# Editing a Minibinder Against a Microvirus Nonstructural Protein

The target is a nonstructural protein from Microvirus sp., or possibly one domain of it.

Target sequence: MQTKAGSLRQNKLLNEVKMQVKLYTIRDTVAGECGPVFTAKNDGVAIRQACLLLHDPSLDVSDYALYCLGTFETESMEFLEKTPYEIDIIIAYKAFSERMETVNAMNTYVKEVK

The starting binder has 64 residues and meets the target with two helices.

Starting sequence: DEREEERRELLLILQVLFYIIRKLVQEINESDDDDEKEKIKDIIRILFRKYQKYEKKYYKNFRQ

In silico complex, binder last:
């Protein structure tokens, strides 16, 4: 297989967005612990996943923080780590929670009418 | 119970896979042999696909 200049030129034709994934973790700020690193295409996907994980009556979303830890480049197999930064999830979670409350109320109404 | 036991097993798998991937990335950074680097990259590619599969399974179980 010709892996020299020809292979490098073919890699240049690849979609660079598909060659990187972003890394995230959810920190329990009360326990001082982080969950497993998970991957997502962008911050929006990570926020949605955090909302799903934190939608639990036994949890207080204010006890948790979402962090982006950096990027993993899947062609070079390199961690492009940057200073971790916190992503604010509160507004997104409130909107998410309201949608779930509406769905639950509709499901309860359907059961009781029947 | 069974869902809690599966979640603990998935968490351990994720932790071990991430550790191994990080160590292999370090080996690439320390190697001067391009052929060895490519072999290690192939291994990481397989492990990273497994990591993403297990992370999706872990978070799917978490929502239930």
């Amino acid at each position: 297989m010709q892996t020299k200049a020809g292979s490098l030129r073919q890699n240049k034709l690849l979609n660079e967005v598909k060659m990187q994934v972003k890394l995230y973790t959810i920190r329990d700020t009360v326990a001082g612990e982080c969950g497993p690193v998970f991957t997502a295409k962008n911050d929006g996907v990570a926020i949605r996943q955090a909302c799903l994980l934190l939608h639990d009556p036994s949890l207080d979303v204010s006890d948790y923080a979402l962090y982006c830890l950096g990027t993993f480049e899947t062609e070079s197999m390199e961690f492009l780590e940057k200073t971790p930064y916190e992503i604010d999830i509160i507004i997104a979670y409130k909107a998410f929670s309201e949608r779930m409350e509406t769905v639950n109320a509709m499901n309860t109404y359907v059961k009781e009418v029947k | 119970d069974e869902r809690e036991e599966e979640r603990r097993e998935l968490l351990l798998i994720l932790q071990v896979l991430f550790y191994i991937i990080r160590k292999l990335v370090q080996e690439i950074n320390e190697s001067d042999d391009d052929d060895e680097k490519e072999k290690i990259k192939d291994i990481i590619r397989i492990l990273f696909r497994k990591y993403q599969k297990y992370e999706k399974k872990y978070y799917k179980n978490f929502r239930q």

The target site includes strand residues F38, T39, F72, M77 and F79, loop residues P36, V37, E75 and S76, and helical residues Q49, L52 and L53. Each mutant is made from the best design so far, called the parent, and compared with it. All structures and binding effects here are computed, and only experiments could confirm them.

1. The first edit is R45K, in binder helix 2, where the arginine rests against target M77. Predicted affinity decreases, and the parent is kept. Lysine preserves both the positive charge and the M77 contact, so the contacts do not explain the loss.

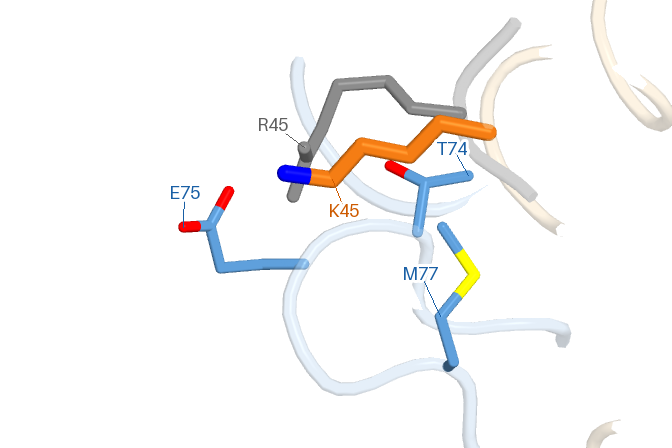
R45K near target T74, E75 and M77, with the old side chain gray, the new one orange and target residues blue. These views use one predicted model apiece and draw its polar contacts as dashes; the text goes by what most predictions agree on, which may be fewer bonds.

2. In I21T/Q52L/F62A/R63A, the old residues respectively touch target F79, hydrogen-bond to T39, touch L53 and touch L52. Predicted affinity decreases sharply, so the parent stays. The mutant cannot be placed reliably on the target. Weakening contacts on both helices at once may be too costly, but no single edit can be blamed.

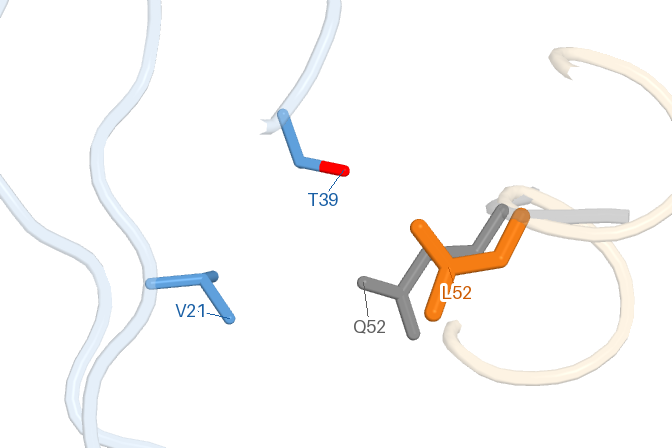
Q52L near target V21 and T39, with the mutant laid onto the parent's pose.

3. Y59F removes a helix 2 hydroxyl. The tyrosine hydrogen-bonds to the backbone of target P36 and lies against F38, Q49 and L53. Predicted affinity increases, making this mutant the parent. Phenylalanine keeps the F38 and Q49 contacts without the hydrogen bond. Burying a polar group means stripping away its water, and this bond may not have repaid that cost.

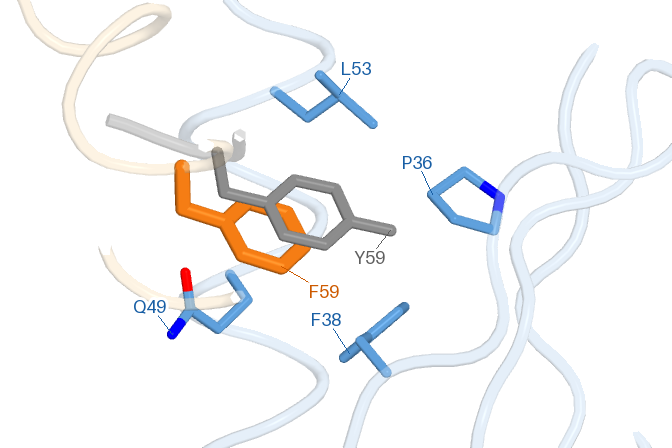
Y59F among target P36, F38, Q49 and L53.

4. Y51Q replaces a helix 2 tyrosine that leans on target V37 and hydrogen-bonds to its backbone. The result is a decrease in predicted affinity, and the edit is dropped. Glutamine keeps the bond but loses the packing, while binder L11 and F18 gain contacts with target G35 and L23. The rigid ring probably contributes something that the bond alone cannot.

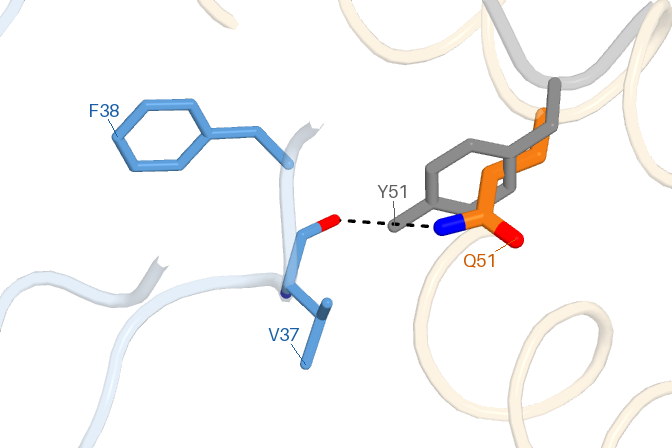
Y51Q beside target V37 and F38.

5. L11K/Y51A changes a helix 1 leucine touching target P36 and the tyrosine bonded to target V37. Predicted affinity decreases greatly, leaving the parent in place. No dependable binding arrangement emerges. A charge beside the nonpolar proline could be responsible, as could the missing tyrosine.

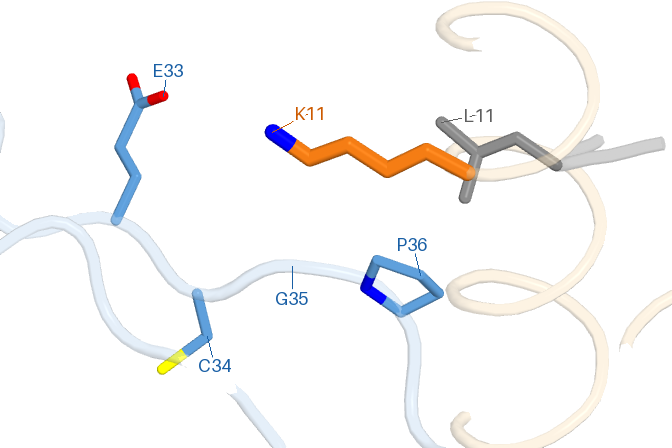
L11K near target E33, C34, G35 and P36.

6. I44A shortens a helix 2 side chain that contacts target M77. Predicted affinity increases, and the edit is carried forward. Alanine still reaches M77. Binder R45 gains a hydrogen bond to the backbone of target E75, and binder V25 meets target F72, although binder K41 and F48 lose contact with target M77 and V21, respectively. The smaller residue may let the helices settle more favorably around the methionine.

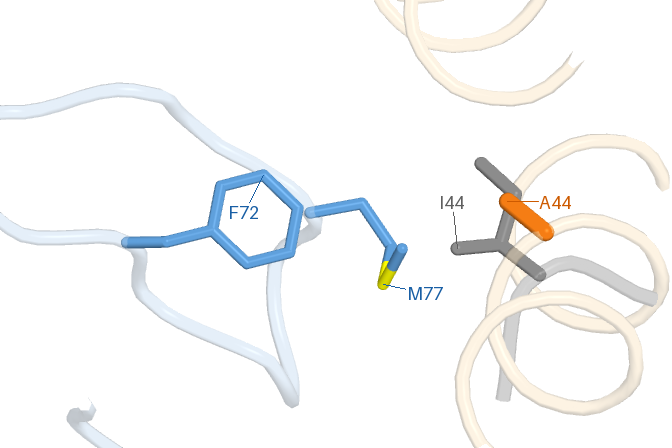
I44A beside target F72 and M77.

7. The next mutant is L11F/Q52N/Y58H/F59Y. Binder L11 and Y58 touch target P36, Q52 bonds to target T39, and F59 now contacts target F38, Q49 and L53. A large decrease in predicted affinity follows, and the parent stands. The modelled placement is uncertain. F59Y reverses an earlier gain, but crowding near P36 or the shorter reach of asparagine could also contribute.

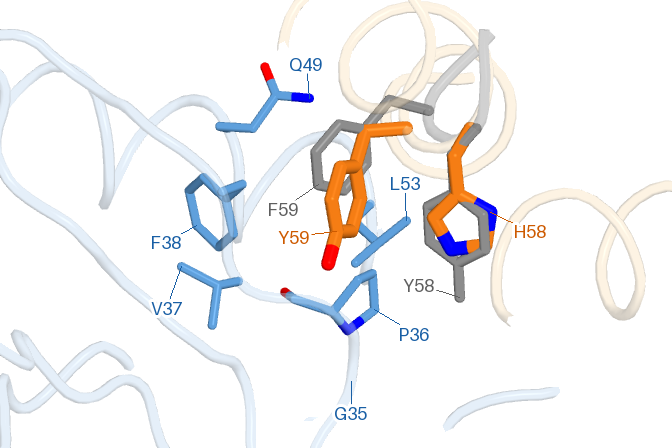
F59Y and Y58H near target P36, F38, Q49 and L53, with the mutant laid onto the parent's pose.

8. F59T exchanges the ring lying against target F38, Q49 and L53 for a small polar side chain. Predicted affinity is essentially unchanged, and phenylalanine is retained. Threonine touches only Q49 and hydrogen-bonds to it. That bond may offset the lost packing, which suggests that this position does not strictly need a ring.

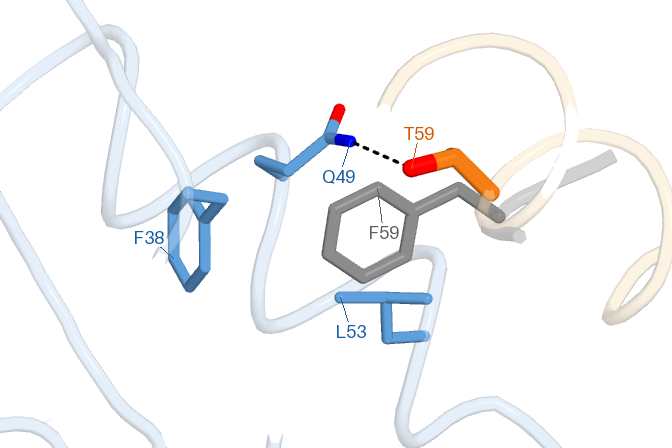
F59T near target F38, Q49 and L53.

9. F18L/R22L/V25Y/Q52L alters the helix 1 residues gathered around target F79, along with the glutamine bonded to target T39. Binder F18 also touches target V37, and V25 touches target F72. Predicted affinity decreases steeply, so none of the edits is kept. No trustworthy complex is obtained. Moving bulk from position 18 to 25 may spoil the fit around F79, though these edits are not tested separately.

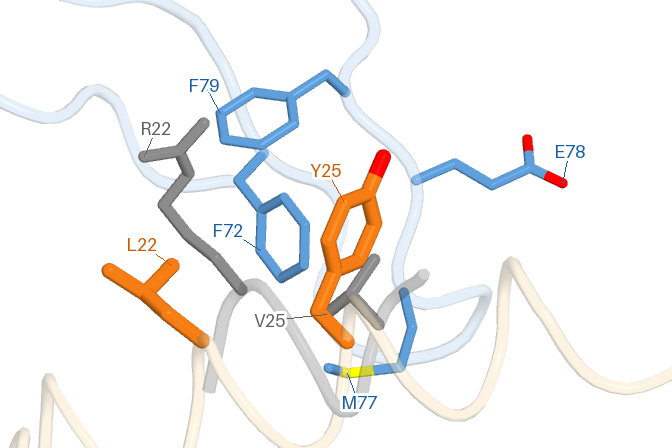
V25Y and R22L near target F72, M77, E78 and F79.

10. In I21W/K41Y/R45M/F59Y, binder I21 grazes target M77, K41 touches target S76, and F59 contacts target F38, Q49 and L53. Binder R45 lies along target M77 and holds E75 through a backbone hydrogen bond and a salt bridge. This combination decreases predicted affinity substantially and is discarded. Its position on the target is unresolved. Methionine cannot make arginine's polar interactions, and the added rings may crowd the area.

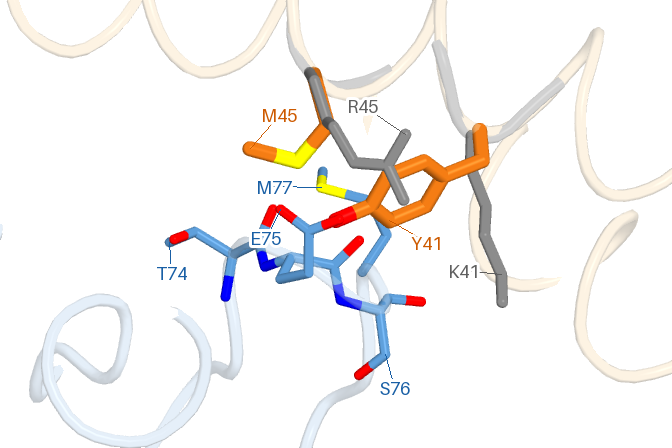
R45M and K41Y near target T74, E75, S76 and M77, with the mutant laid onto the parent's pose.

11. I28W/K41E/A44Y/Y51M replaces residues that respectively brush target M77, touch S76, touch M77 and bond to the V37 backbone. The parent is kept after a large decrease in predicted affinity. With no reliable model of the complex, the cause is open. Candidates include bulky rings near M77, a negative charge near target E75 and the loss of the tyrosine's bond.

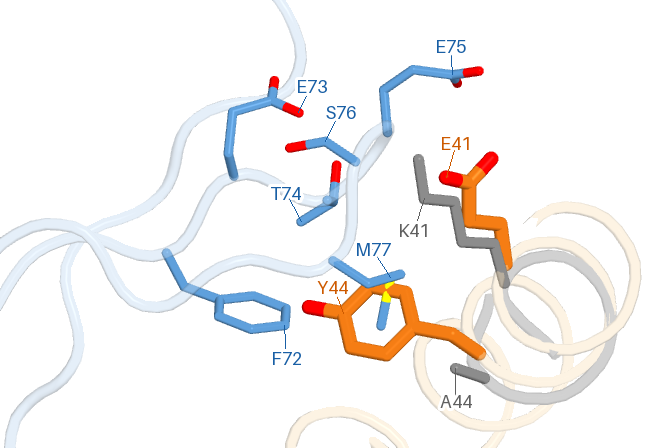
A44Y and K41E near target F72, E75, S76 and M77, with the mutant laid onto the parent's pose.

12. L11A/K41R edits the leucine against target P36 and the lysine against target S76. Predicted affinity increases, and both edits enter the parent. Alanine still touches P36, while arginine adds a hydrogen bond to the S76 backbone. Binder Q15, F18 and Y58 gain contacts with target P36, L23 and L53, respectively, and binder Q52 loses its bond to target T39. Closer seating of helix 1, the arginine's bond or both could explain the gain.

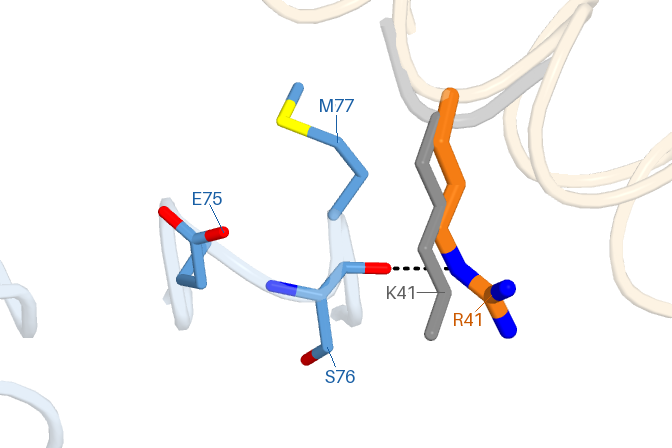
K41R beside target E75, S76 and M77.

13. Y19R/I28M/K60E/F62A includes two residues, Y19 and K60, with no lasting target contact. Binder I28 skims target M77, and F62 rests on target L52 and L53. An increase in predicted affinity makes this the new parent. Alanine retains the L52 contact, methionine lightly touches S76 and M77, and positions 19 and 60 remain uninvolved. Binder E4 comes near target D56, a pairing of like charges. These contacts offer no clear explanation for the gain.

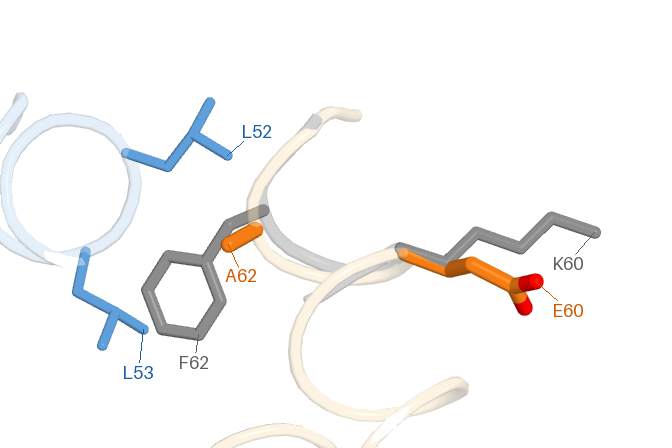
F62A and K60E, shown with target L52 and L53.

14. In A11V/Y51A/Y58F/F59Y, binder A11 touches target P36 and Y51 bonds to the target V37 backbone. Binder Y58 spans target P36 and L53, while F59 contacts target F38, Q49 and L53. Predicted affinity decreases markedly, and the parent is unchanged. The binder shifts: V11 only brushes target L53, A51 loses contact, F58 meets target Q49 and L52, and Y59 reaches target V45 and bonds to R48. Binder L14 leaves target P36, and binder F18 trades target L23 and F79 for T39. Losing the tyrosine at 51 may remove an anchor, though the other edits could also drive the shift.

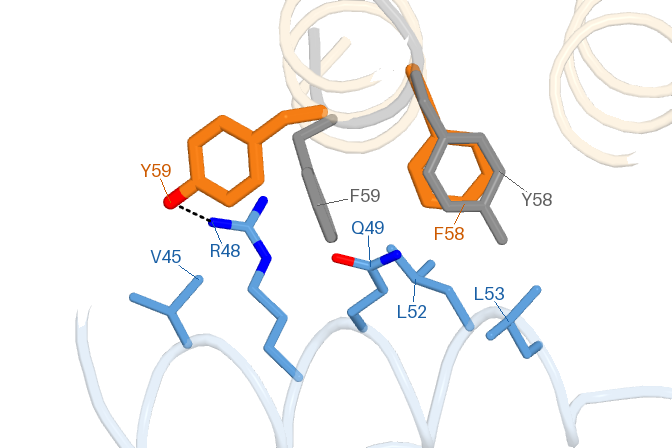
F59Y and Y58F near target V45, R48, Q49, L52 and L53, with the parent laid onto the mutant's pose.

15. R22V/Y58E changes the arginine lying against target F79 and the tyrosine spanning target P36 and L53. Predicted affinity decreases, so the parent remains. Valine still touches F79, but glutamate reaches only L53, and binder A11 and L14 also lose P36. The ring may help hold both helices around this proline, although R22V could share the cost.

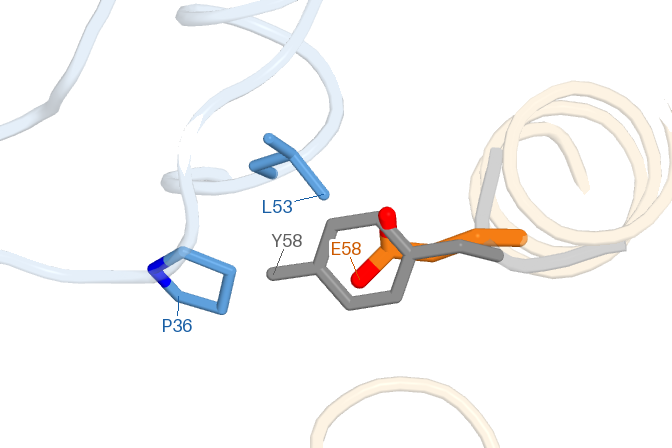
Y58E near target P36 and L53.

16. R41T/A44W/F59Q/A62I runs along helix 2. Binder R41 bonds to the target S76 backbone and touches M77, A44 touches target M77, F59 contacts target F38, Q49 and L53, and A62 touches target L52. The decrease in predicted affinity is large, and the mutant is set aside. No convincing bound arrangement is found. Threonine probably cannot reach the S76 backbone, and tryptophan may be too large beside M77, but neither effect is isolated.

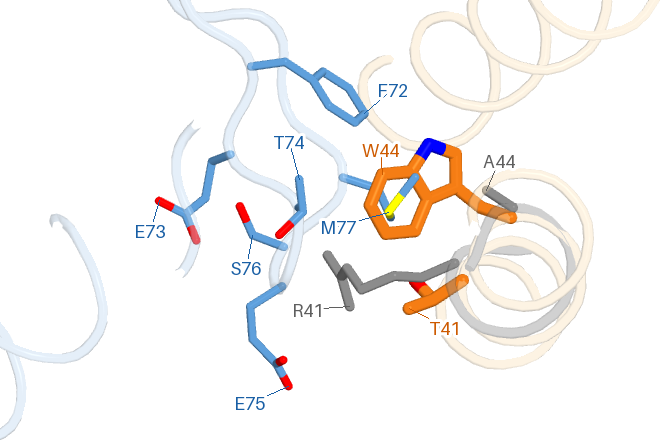
R41T and A44W near target F72, E75, S76 and M77, with the mutant laid onto the parent's pose.

The best design is mutant 13, which carries L11A/Y19R/I28M/K41R/I44A/Y59F/K60E/F62A. Its predicted affinity is far higher than that of the starting binder, and its interface is modelled with confidence.

Final sequence: DEREEERRELALILQVLFRIIRKLVQEMNESDDDDEKEKIRDIARILFRKYQKYEKKYFENARQ

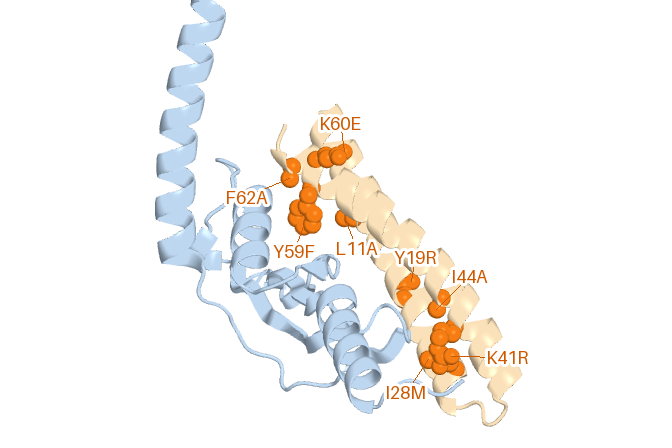
The final complex, with the target pale blue, the binder pale orange and side chains that differ from the start as orange spheres.

The predictions favor a largely nonpolar interface secured by hydrogen bonds to the target's backbone. Binder A11, L14, Q15 and Y58 surround target P36, while F18, R22 and V25 cover target F79 and F48 lies against target F72, T74 and M77. Binder E55 bonds to target T39, although it is never varied and its importance is untested.

Single edits give the firmest guidance. They favor small alanine at binder position 44 beside target M77, arginine over lysine at 45, and tyrosine over glutamine at 51 against target V37. At 59, phenylalanine is preferred to tyrosine, and threonine does about as well. Arginine at 41 and alanine at 11 and 62 are supported only in combination with other edits.

The predictions discourage added bulk around target M77, removing the positive side chains near target E75 and S76, and placing charge beside target P36. These warnings come from mutants with several edits, so they describe regions to treat carefully and do not establish the cost of any one substitution.